Design review of a minibinder against a DUF7281 domain-containing protein

The target is a DUF7281 domain-containing protein from Chromatiaceae, and the sequence used here may be a single domain of it.

Target sequence: MTTLSKQTARALLRVVQSSDEGFTASKTLRQFSADYGIGRNKGVRLLFDAEDKAHVRELLCAEGIDPATAPAAWDPLTRAQALELGPNEKFAFRPVKRDRVAIKALAQRPLRMAGERLRLPPACHLDIDGPMGARLLEHETALLVENWECFNRIDAIDLDLSPAGDDPIVIWRGDGSDTRAGQALALLHALDIPVWAFVDYDPAGLLIAERLPRLAGIITPEPLRLEEDLGRGLTDRYQAQLPMAAAVLDGSHQEPVCRLWAIVRRHGRALPQERYVRLPTT

The site lies in the N-terminal part of this sequence, where helices, short strands and loops present a mixture of basic, polar and nonpolar side chains. The binder is a 90-residue minibinder with four helices.

Starting binder sequence: SRELSPEEEKLEEEAMKIVRRLVRKIVEGGDLKEAAREVKEEVRGYSNDELNLMADVAPEELEEEQNPRYRRGYLKLARLIDEVLEENRQ

Predicted complex (target, then binder):
Amino acid sequence: MTTLSKQTARALLRVVQSSDEGFTASKTLRQFSADYGIGRNKGVRLLFDAEDKAHVRELLCAEGIDPATAPAAWDPLTRAQALELGPNEKFAFRPVKRDRVAIKALAQRPLRMAGERLRLPPACHLDIDGPMGARLLEHETALLVENWECFNRIDAIDLDLSPAGDDPIVIWRGDGSDTRAGQALALLHALDIPVWAFVDYDPAGLLIAERLPRLAGIITPEPLRLEEDLGRGLTDRYQAQLPMAAAVLDGSHQEPVCRLWAIVRRHGRALPQERYVRLPTT
Amino acid sequence: SRELSPEEEKLEEEAMKIVRRLVRKIVEGGDLKEAAREVKEEVRGYSNDELNLMADVAPEELEEEQNPRYRRGYLKLARLIDEVLEENRQ
């Protein structure tokens, strides 16, 4: 069974939420029907009777998608892109950046590249060609950060980052675009150095960590602090993520993932990593 | 994958032309809020059957679009269409 694309999932949400059984057959619906054998062709229309819609609901649930999810919410902008555009702003051009990865060093540490020691201004990073990074970066460990705010404000994180080493290369995972996230992952594979993850403490964040090459650990608060903080976490976010993640995480052989998953699963809650960004002292 | 019939191709092409026109109005309108409001009002003029097809065609066109402004325009239109479809269900 193939994983549903975001586009196909949106179309199926419309199908199951409509009282209509007949739909003009889009390319999306025709491909779905051909691939899964659900729905009947009738001229230029596809018919989804009640039994067909029940099967579609089951398929959506199996893919971790609540069939009641509003279709518009299924394909949202990434958090980073939304923050950059702001509400009610004109659509801004963002050129497609192939092979680009955002990187930086920890505060007061040099970025080590091609024999050079580069000191970045506060709140700055480099957006580099991934293959160039693979050839030129000289750090011995990596710290992969899921959330843009945490990456941007890494020097304000109220957690001990020292497990990731004295001078890790800090890499932003990307905003969920397959291009960006794939480039960060490709860079980590090419560097072939131990990787520490700083991700949301929820099923989706753990999936990110599970898929990293040479995962050495996950940045967390002390276990008791983490459990206390998870107790005030988000139940709905956890439940929404659980169906897509549970089988993979339950089958994990990576000790850092297994350990954290046991804690997160016991609480049944999601805790955003942004919780650990320190507020400025005033 | 099933080959498209000539009738299916024509319907897809007609929907694509409408979608492209509406996205152009959103992207190239002087005032984004006003352009989106005008487009949403125009969207209300289509039948639910037309809207369901357009709602699929907009993301299909997005997948082929390289210009970031137009990519976001297709997303905005898809949301406007889904909003109208939800209003019609009530």

All structures and outcomes here are computed, so each statement about binding is a prediction from a modelled interface, not a measurement.

At the start, the binder's N-terminal loop and first helix lie against target Lys27, Arg30 and Val44. Its third helix forms hydrogen bonds with target Thr24, Ser26 and Thr28 and salt bridges with Arg14 and Arg45. Its fourth helix reaches target Arg10, Arg14, Gln17, Pro71, Ala72 and Phe91. Every mutation is in the binder, and each variant is compared with its parent, the best design up to that point.

Variant 1. Pro59Trp/Glu60Trp/Pro68Phe introduces aromatic side chains into the third and fourth helices. In the parent, Pro59 rests against target Gln7, Glu60 contacts target Lys27 and hydrogen-bonds to Thr28, and Pro68 has no steady partner. Predicted binding is weaker, and the parent stays. The variant cannot be placed reliably on the target. Losing the glutamate's hydrogen bonds is a plausible cost, but the mutations are not tested separately.

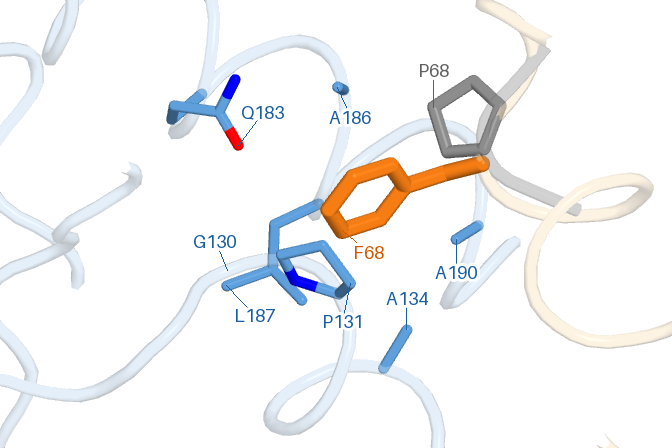
Pro68Phe is shown with the old side chain in gray, the new one in orange and target residues, including Pro131, Ala134 and Leu187, in blue. The close-ups each come from a single predicted structure, whose polar contacts are dashed; the text goes by what most predictions agree on, which may be fewer bonds.

Variant 2. Arg72Leu puts a nonpolar side chain in place of a fourth-helix arginine that leans on target Phe91. Predicted affinity is lower, so the mutation is dropped. The model settles on no dependable arrangement, leaving no contacts to explain the result.

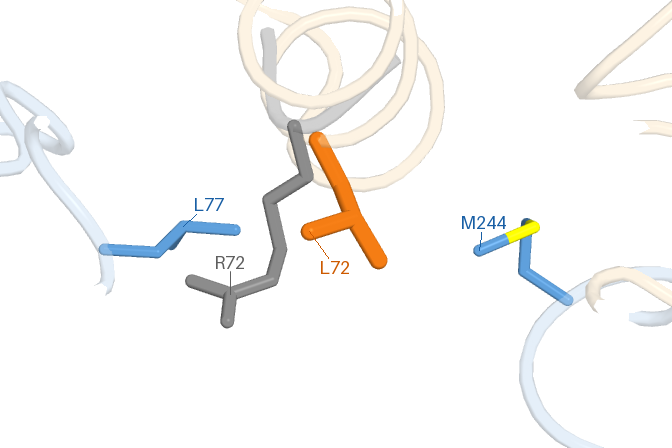
Arg72Leu is shown with target Leu77 and Met244.

Variant 3. Arg79Ile changes another fourth-helix arginine, which lies against target Ala72. The mutation is expected to hurt and is not kept. Its contacts are uncertain, but a short, branched isoleucine may lack the reach and polar tip that suit arginine to this spot.

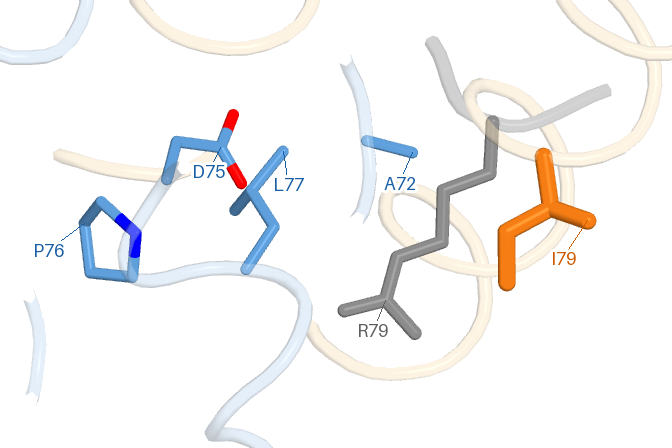
Arg79Ile appears with target Ala72, Asp75, Pro76 and Leu77.

Variant 4. Ser1Thr adds a methyl group to the binder's first residue, which only grazes target Gln31. Predicted binding is essentially unchanged, and the parent is retained. Thr1 makes a backbone-to-backbone hydrogen bond with target Arg232. Such a bond needs no particular side chain and probably counts for little at a flexible chain end.

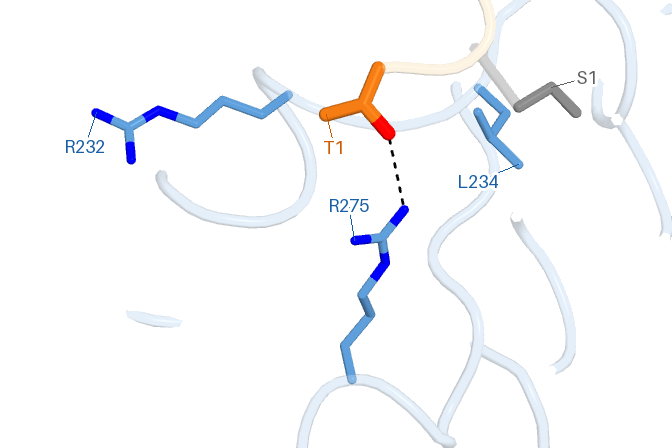
Ser1Thr is drawn with target Arg232, Leu234 and Arg275.

Variant 5. Ala55Thr/Asp56Gly/Arg79Ala alters the third and fourth helices. Ala55 touches target Arg14 and hydrogen-bonds to it through the backbone, Asp56 forms a salt bridge with that arginine and a hydrogen bond with target Ser26, and Arg79 meets target Ala72. The variant has lower predicted affinity and is set aside. No trustworthy model of the complex emerges. Glycine removes the carboxylate at position 56 and may loosen the helix, although the other mutations could also contribute.

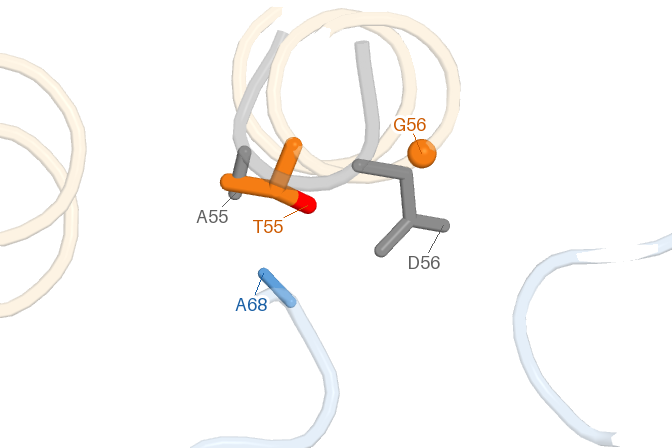
Asp56Gly and Ala55Thr are shown with target Ala68.

Variant 6. Arg2Phe places an aromatic ring in the N-terminal loop, where the arginine has no lasting contact with the target. Predicted binding is stronger, and this variant becomes the parent. Phe2 settles against target Lys27, Arg30 and Gln31, and the binder shifts. Binder Glu12 gains contact with target Ser26 and a hydrogen bond to the Lys27 backbone, while binder Glu8 loses its packing against target Arg30. The ring probably benefits from covering the aliphatic stems of these long side chains, and removing a positive charge near a basic surface may also help.

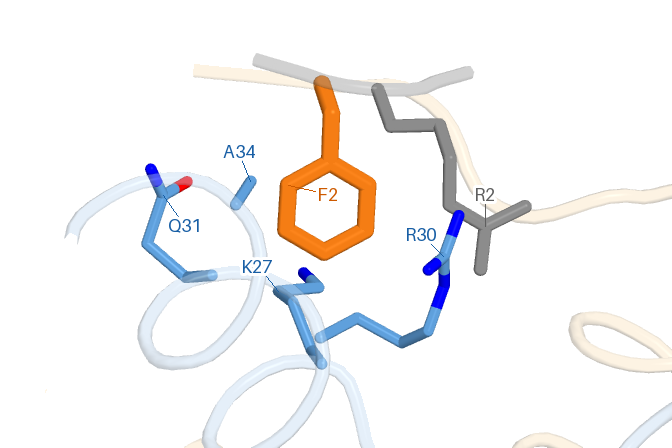
Arg2Phe appears with target Lys27, Arg30, Gln31 and Ala34.

Variant 7. Ala78Ile enlarges a fourth-helix residue that just brushes target Arg10. Predicted affinity is much lower, and the parent keeps its alanine. The binder's position becomes uncertain. The extra bulk may be awkward in this particular parent, but the contacts establish no cause.

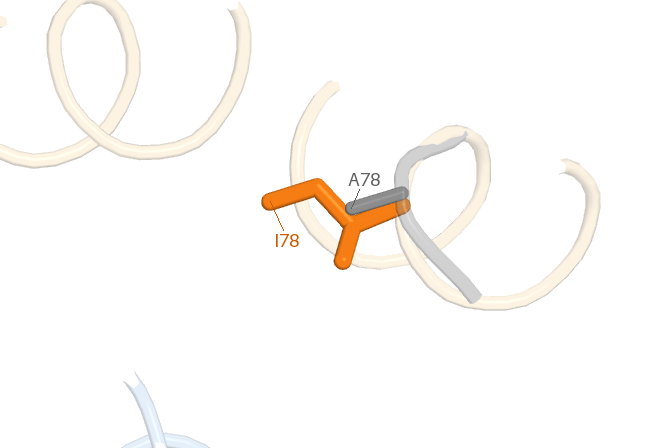
Ala78Ile is shown with no target residue close enough to be drawn.

Variant 8. Ser1Leu/Arg69Asp/Lys76Trp changes Ser1, which skims target Gln31, and two fourth-helix residues that have no regular target partners. Together the mutations are expected to hurt greatly, and none is carried forward. There is no reliable bound structure, and the old contacts do not explain so large a loss. The charge reversal or the bulky tryptophan could be responsible.

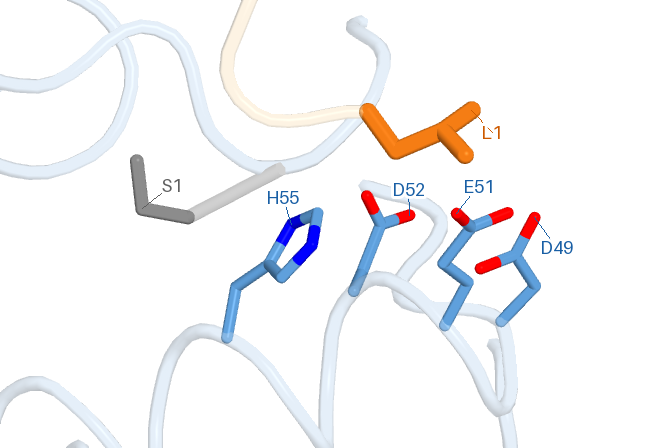
Ser1Leu is drawn with target Asp49, Glu51, Asp52 and His55.

Variant 9. Arg72Val shortens the arginine that, in the current parent, hydrogen-bonds to the backbone of target Ala134. Predicted affinity is much higher, making this the new parent. The binder shifts, and Val72 nestles among target Leu77, Gln81, Glu84 and Leu85. Binder Leu32 and Leu75 gain contacts with target Leu85 and Leu77, respectively, and binder Arg69 hydrogen-bonds to the backbone of target Glu84. A compact nonpolar side chain seems to let the surrounding surfaces close together. Nonpolar character alone is unlikely to be enough, given the outcome with leucine in variant 2. Shape may account for the difference, though that variant also lacks Phe2.

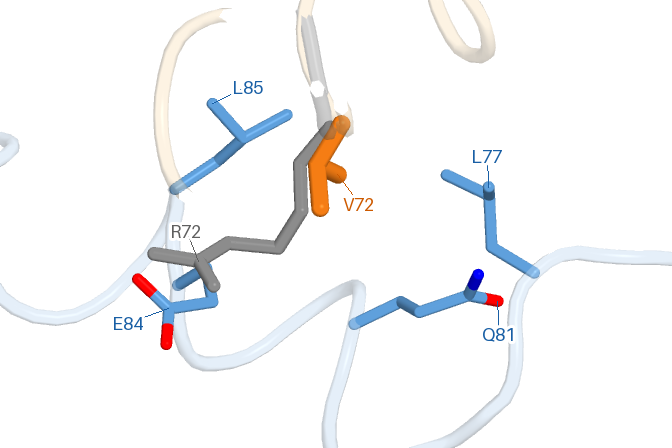
Arg72Val is shown with target Leu77, Gln81, Glu84 and Leu85.

Variant 10. Leu11Met/Glu28Asp/Val72Lys alters Leu11, which contacts target Thr24 and Val44, and Glu28, which has no steady partner, along with the valine beside target Leu77, Gln81, Glu84 and Leu85. Predicted binding is far weaker, so the parent stands. The new contacts cannot be assigned with confidence. A long, charged lysine probably fits poorly beside the target leucines, but its effect is not isolated.

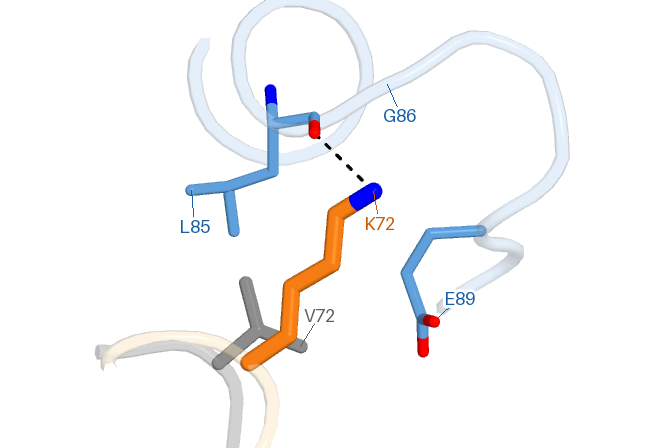
Val72Lys appears with target Leu85, Gly86 and Glu89.

Variant 11. Gly30Pro/Leu32Met/Asp56Ser changes a loop glycine with no consistent target contact and two interface residues. Leu32 lies against target Leu85 and Glu89, while Asp56 pairs with target Arg14, hydrogen-bonds to Ser26 and touches Thr28. The result is a much lower predicted affinity, and the variant is dropped. Its placement on the target is unresolved. Serine cannot preserve the salt bridge, which may matter, as may the constraint that proline puts on the loop.

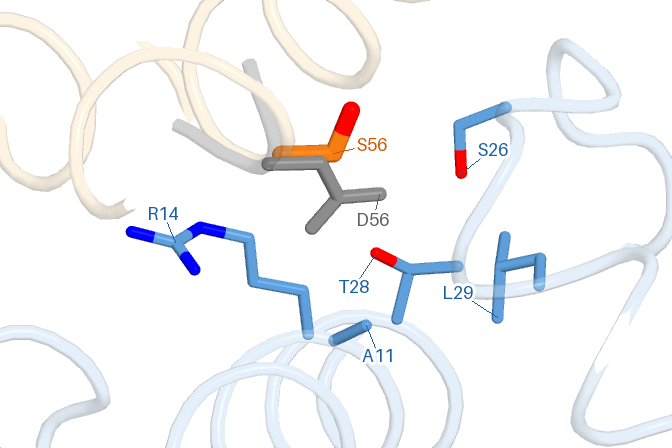
Asp56Ser is drawn with target Ala11, Arg14, Ser26, Thr28 and Leu29.

Variant 12. Arg69Pro/Asp82Leu/Glu86Arg falls entirely within the fourth helix. Arg69 hydrogen-bonds to the backbone of target Glu84, Asp82 forms salt bridges with target Arg10 and Arg14 and contacts Pro71 and Ala72, and Glu86 lightly touches target Gln17 and Ala70. The combination is expected to hurt severely and is not adopted. The model offers no clear binding geometry. Any of the mutations could contribute, since proline can disturb a helix, leucine removes the charge pairing, and arginine adds positive charge near a basic target helix.

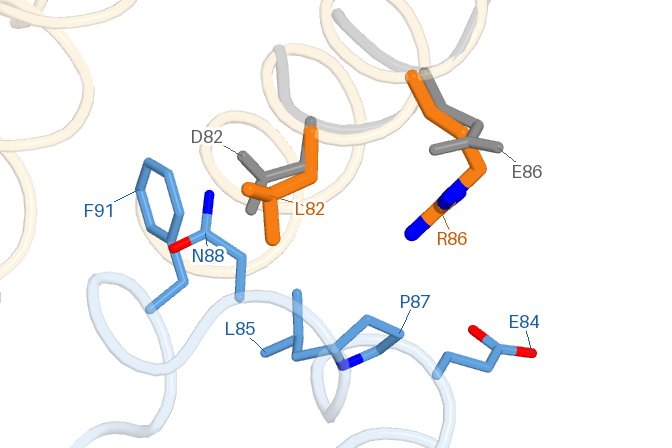
Asp82Leu and Glu86Arg are shown with target Glu84, Leu85, Pro87, Asn88 and Phe91.

Variant 13. Pro59Gly/Lys76Ile/Ala78Ile replaces the proline beside target Gln7, a lysine that now lies against target Leu77 and Leu85, and an alanine that now has no stable contact. Predicted binding is stronger, and all three mutations are carried forward. Ile76 sits against target Leu77 and Phe91, whereas Gly59 only grazes target Gln7 and Ile78 brushes target Arg10 and Arg14. Target Gln7 gains a hydrogen bond with the backbone of binder Asp56 and contact with binder Glu63, and binder Glu7 meets target Val44. Binder Asp56 loses contact with target Thr28, and binder Arg79 moves away from the like-charged target Arg10. Better nonpolar packing and less repulsion are plausible reasons, but no single mutation can be credited. Ile78, so costly in variant 7, is accommodated here, perhaps because of the shifted pose or the accompanying mutations.

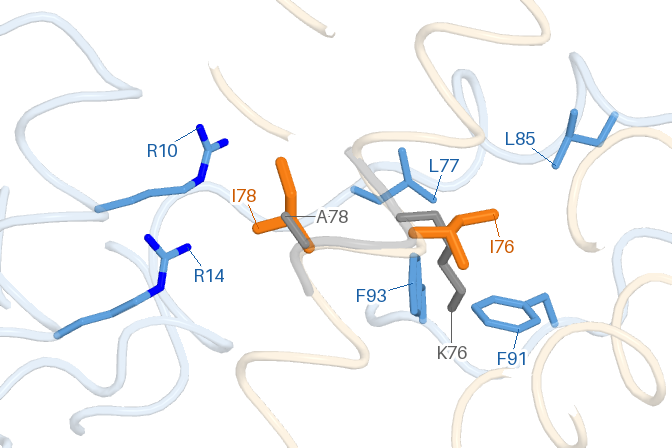
Lys76Ile and Ala78Ile appear with target Arg10, Arg14, Leu77, Leu85, Phe91 and Phe93.

Variant 14. Ala36Gln puts a longer, polar side chain on the second helix, where alanine touches target Phe91. Predicted affinity is about the same, and the parent stays. Gln36 finds no steady partner, and binder Glu7 and Arg79 lose their packing against target Val44 and Ala72, respectively. These particular contacts appear to contribute little.

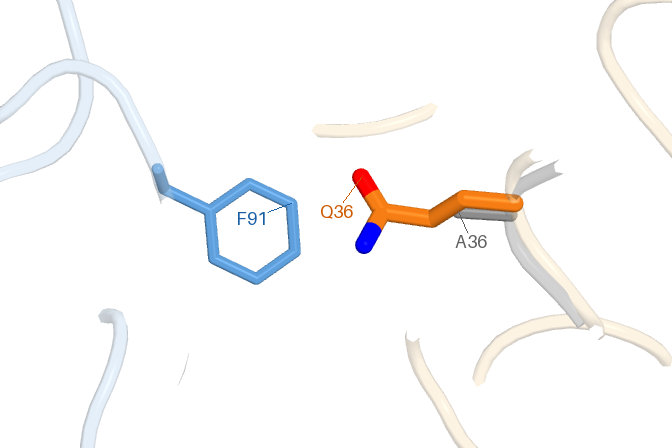
Ala36Gln is shown with target Phe91.

Variant 15. Leu53Thr substitutes a smaller, polar residue for the third-helix leucine that rests on target Ser26. Predicted binding is much weaker, and leucine is retained. Thr53 makes only glancing contact with target Thr24. Binder Leu4 loses its packing against target Arg30, as do binder Glu7 and Glu8 against target Val44. Leucine probably fills space that helps seat the neighbouring N-terminal segment, and threonine is also less favourable in a helix.

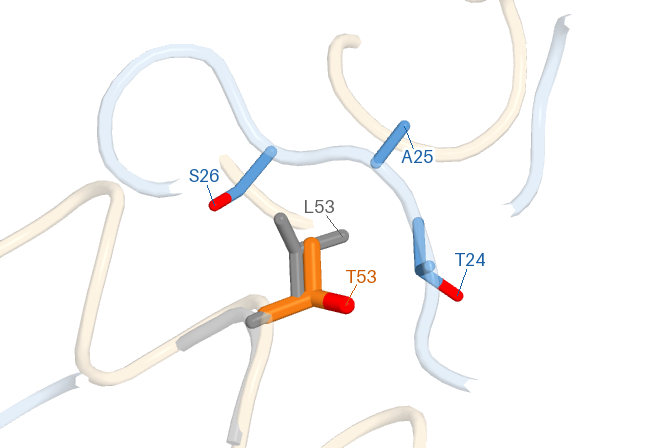
Leu53Thr is drawn with target Thr24, Ala25 and Ser26.

The best design overall is variant 13, which carries Arg2Phe/Pro59Gly/Arg72Val/Lys76Ile/Ala78Ile relative to the start. Its predicted affinity is much higher than that of the starting binder, and its interface is modelled with confidence.

Final binder sequence: SFELSPEEEKLEEEAMKIVRRLVRKIVEGGDLKEAAREVKEEVRGYSNDELNLMADVAGEELEEEQNPRYRVGYLILIRLIDEVLEENRQ

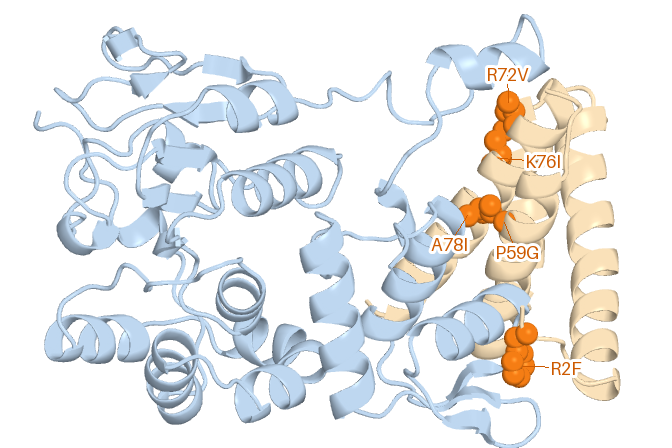
The whole final complex is shown with the target in pale blue, the binder in pale orange and the side chains that differ from the start as orange spheres.

The predictions favour a binder that covers target Leu77, Leu85 and Phe91 with closely fitting nonpolar side chains. Valine at binder position 72 has the clearest support, with Leu32, Leu75 and Ile76 around it. They also favour phenylalanine at position 2, against target Arg30, and leucine at position 53, over target Ser26. Binder Gly59, Ile76 and Ile78 are supported only as a set.

For the basic and polar part of the site, the predictions favour keeping the binder's acidic residues. Asp56 and Asp82 pair with target Arg14, Asp49 pairs with target Arg45, and Glu60 hydrogen-bonds to target Lys27 and Thr28. This evidence is less direct, because Asp49 is never mutated and the others change only in combinations, all with weaker predicted binding.

Binder positions 1 and 36 accept threonine and glutamine, respectively, without predicted benefit. The predictions argue against threonine at position 53, isoleucine at 79, and long, charged side chains at 72. Leucine at 72 and isoleucine at 78 are each expected to hurt as single mutations in earlier parents, so added bulk along the fourth helix is best judged against the pose of the design that will carry it.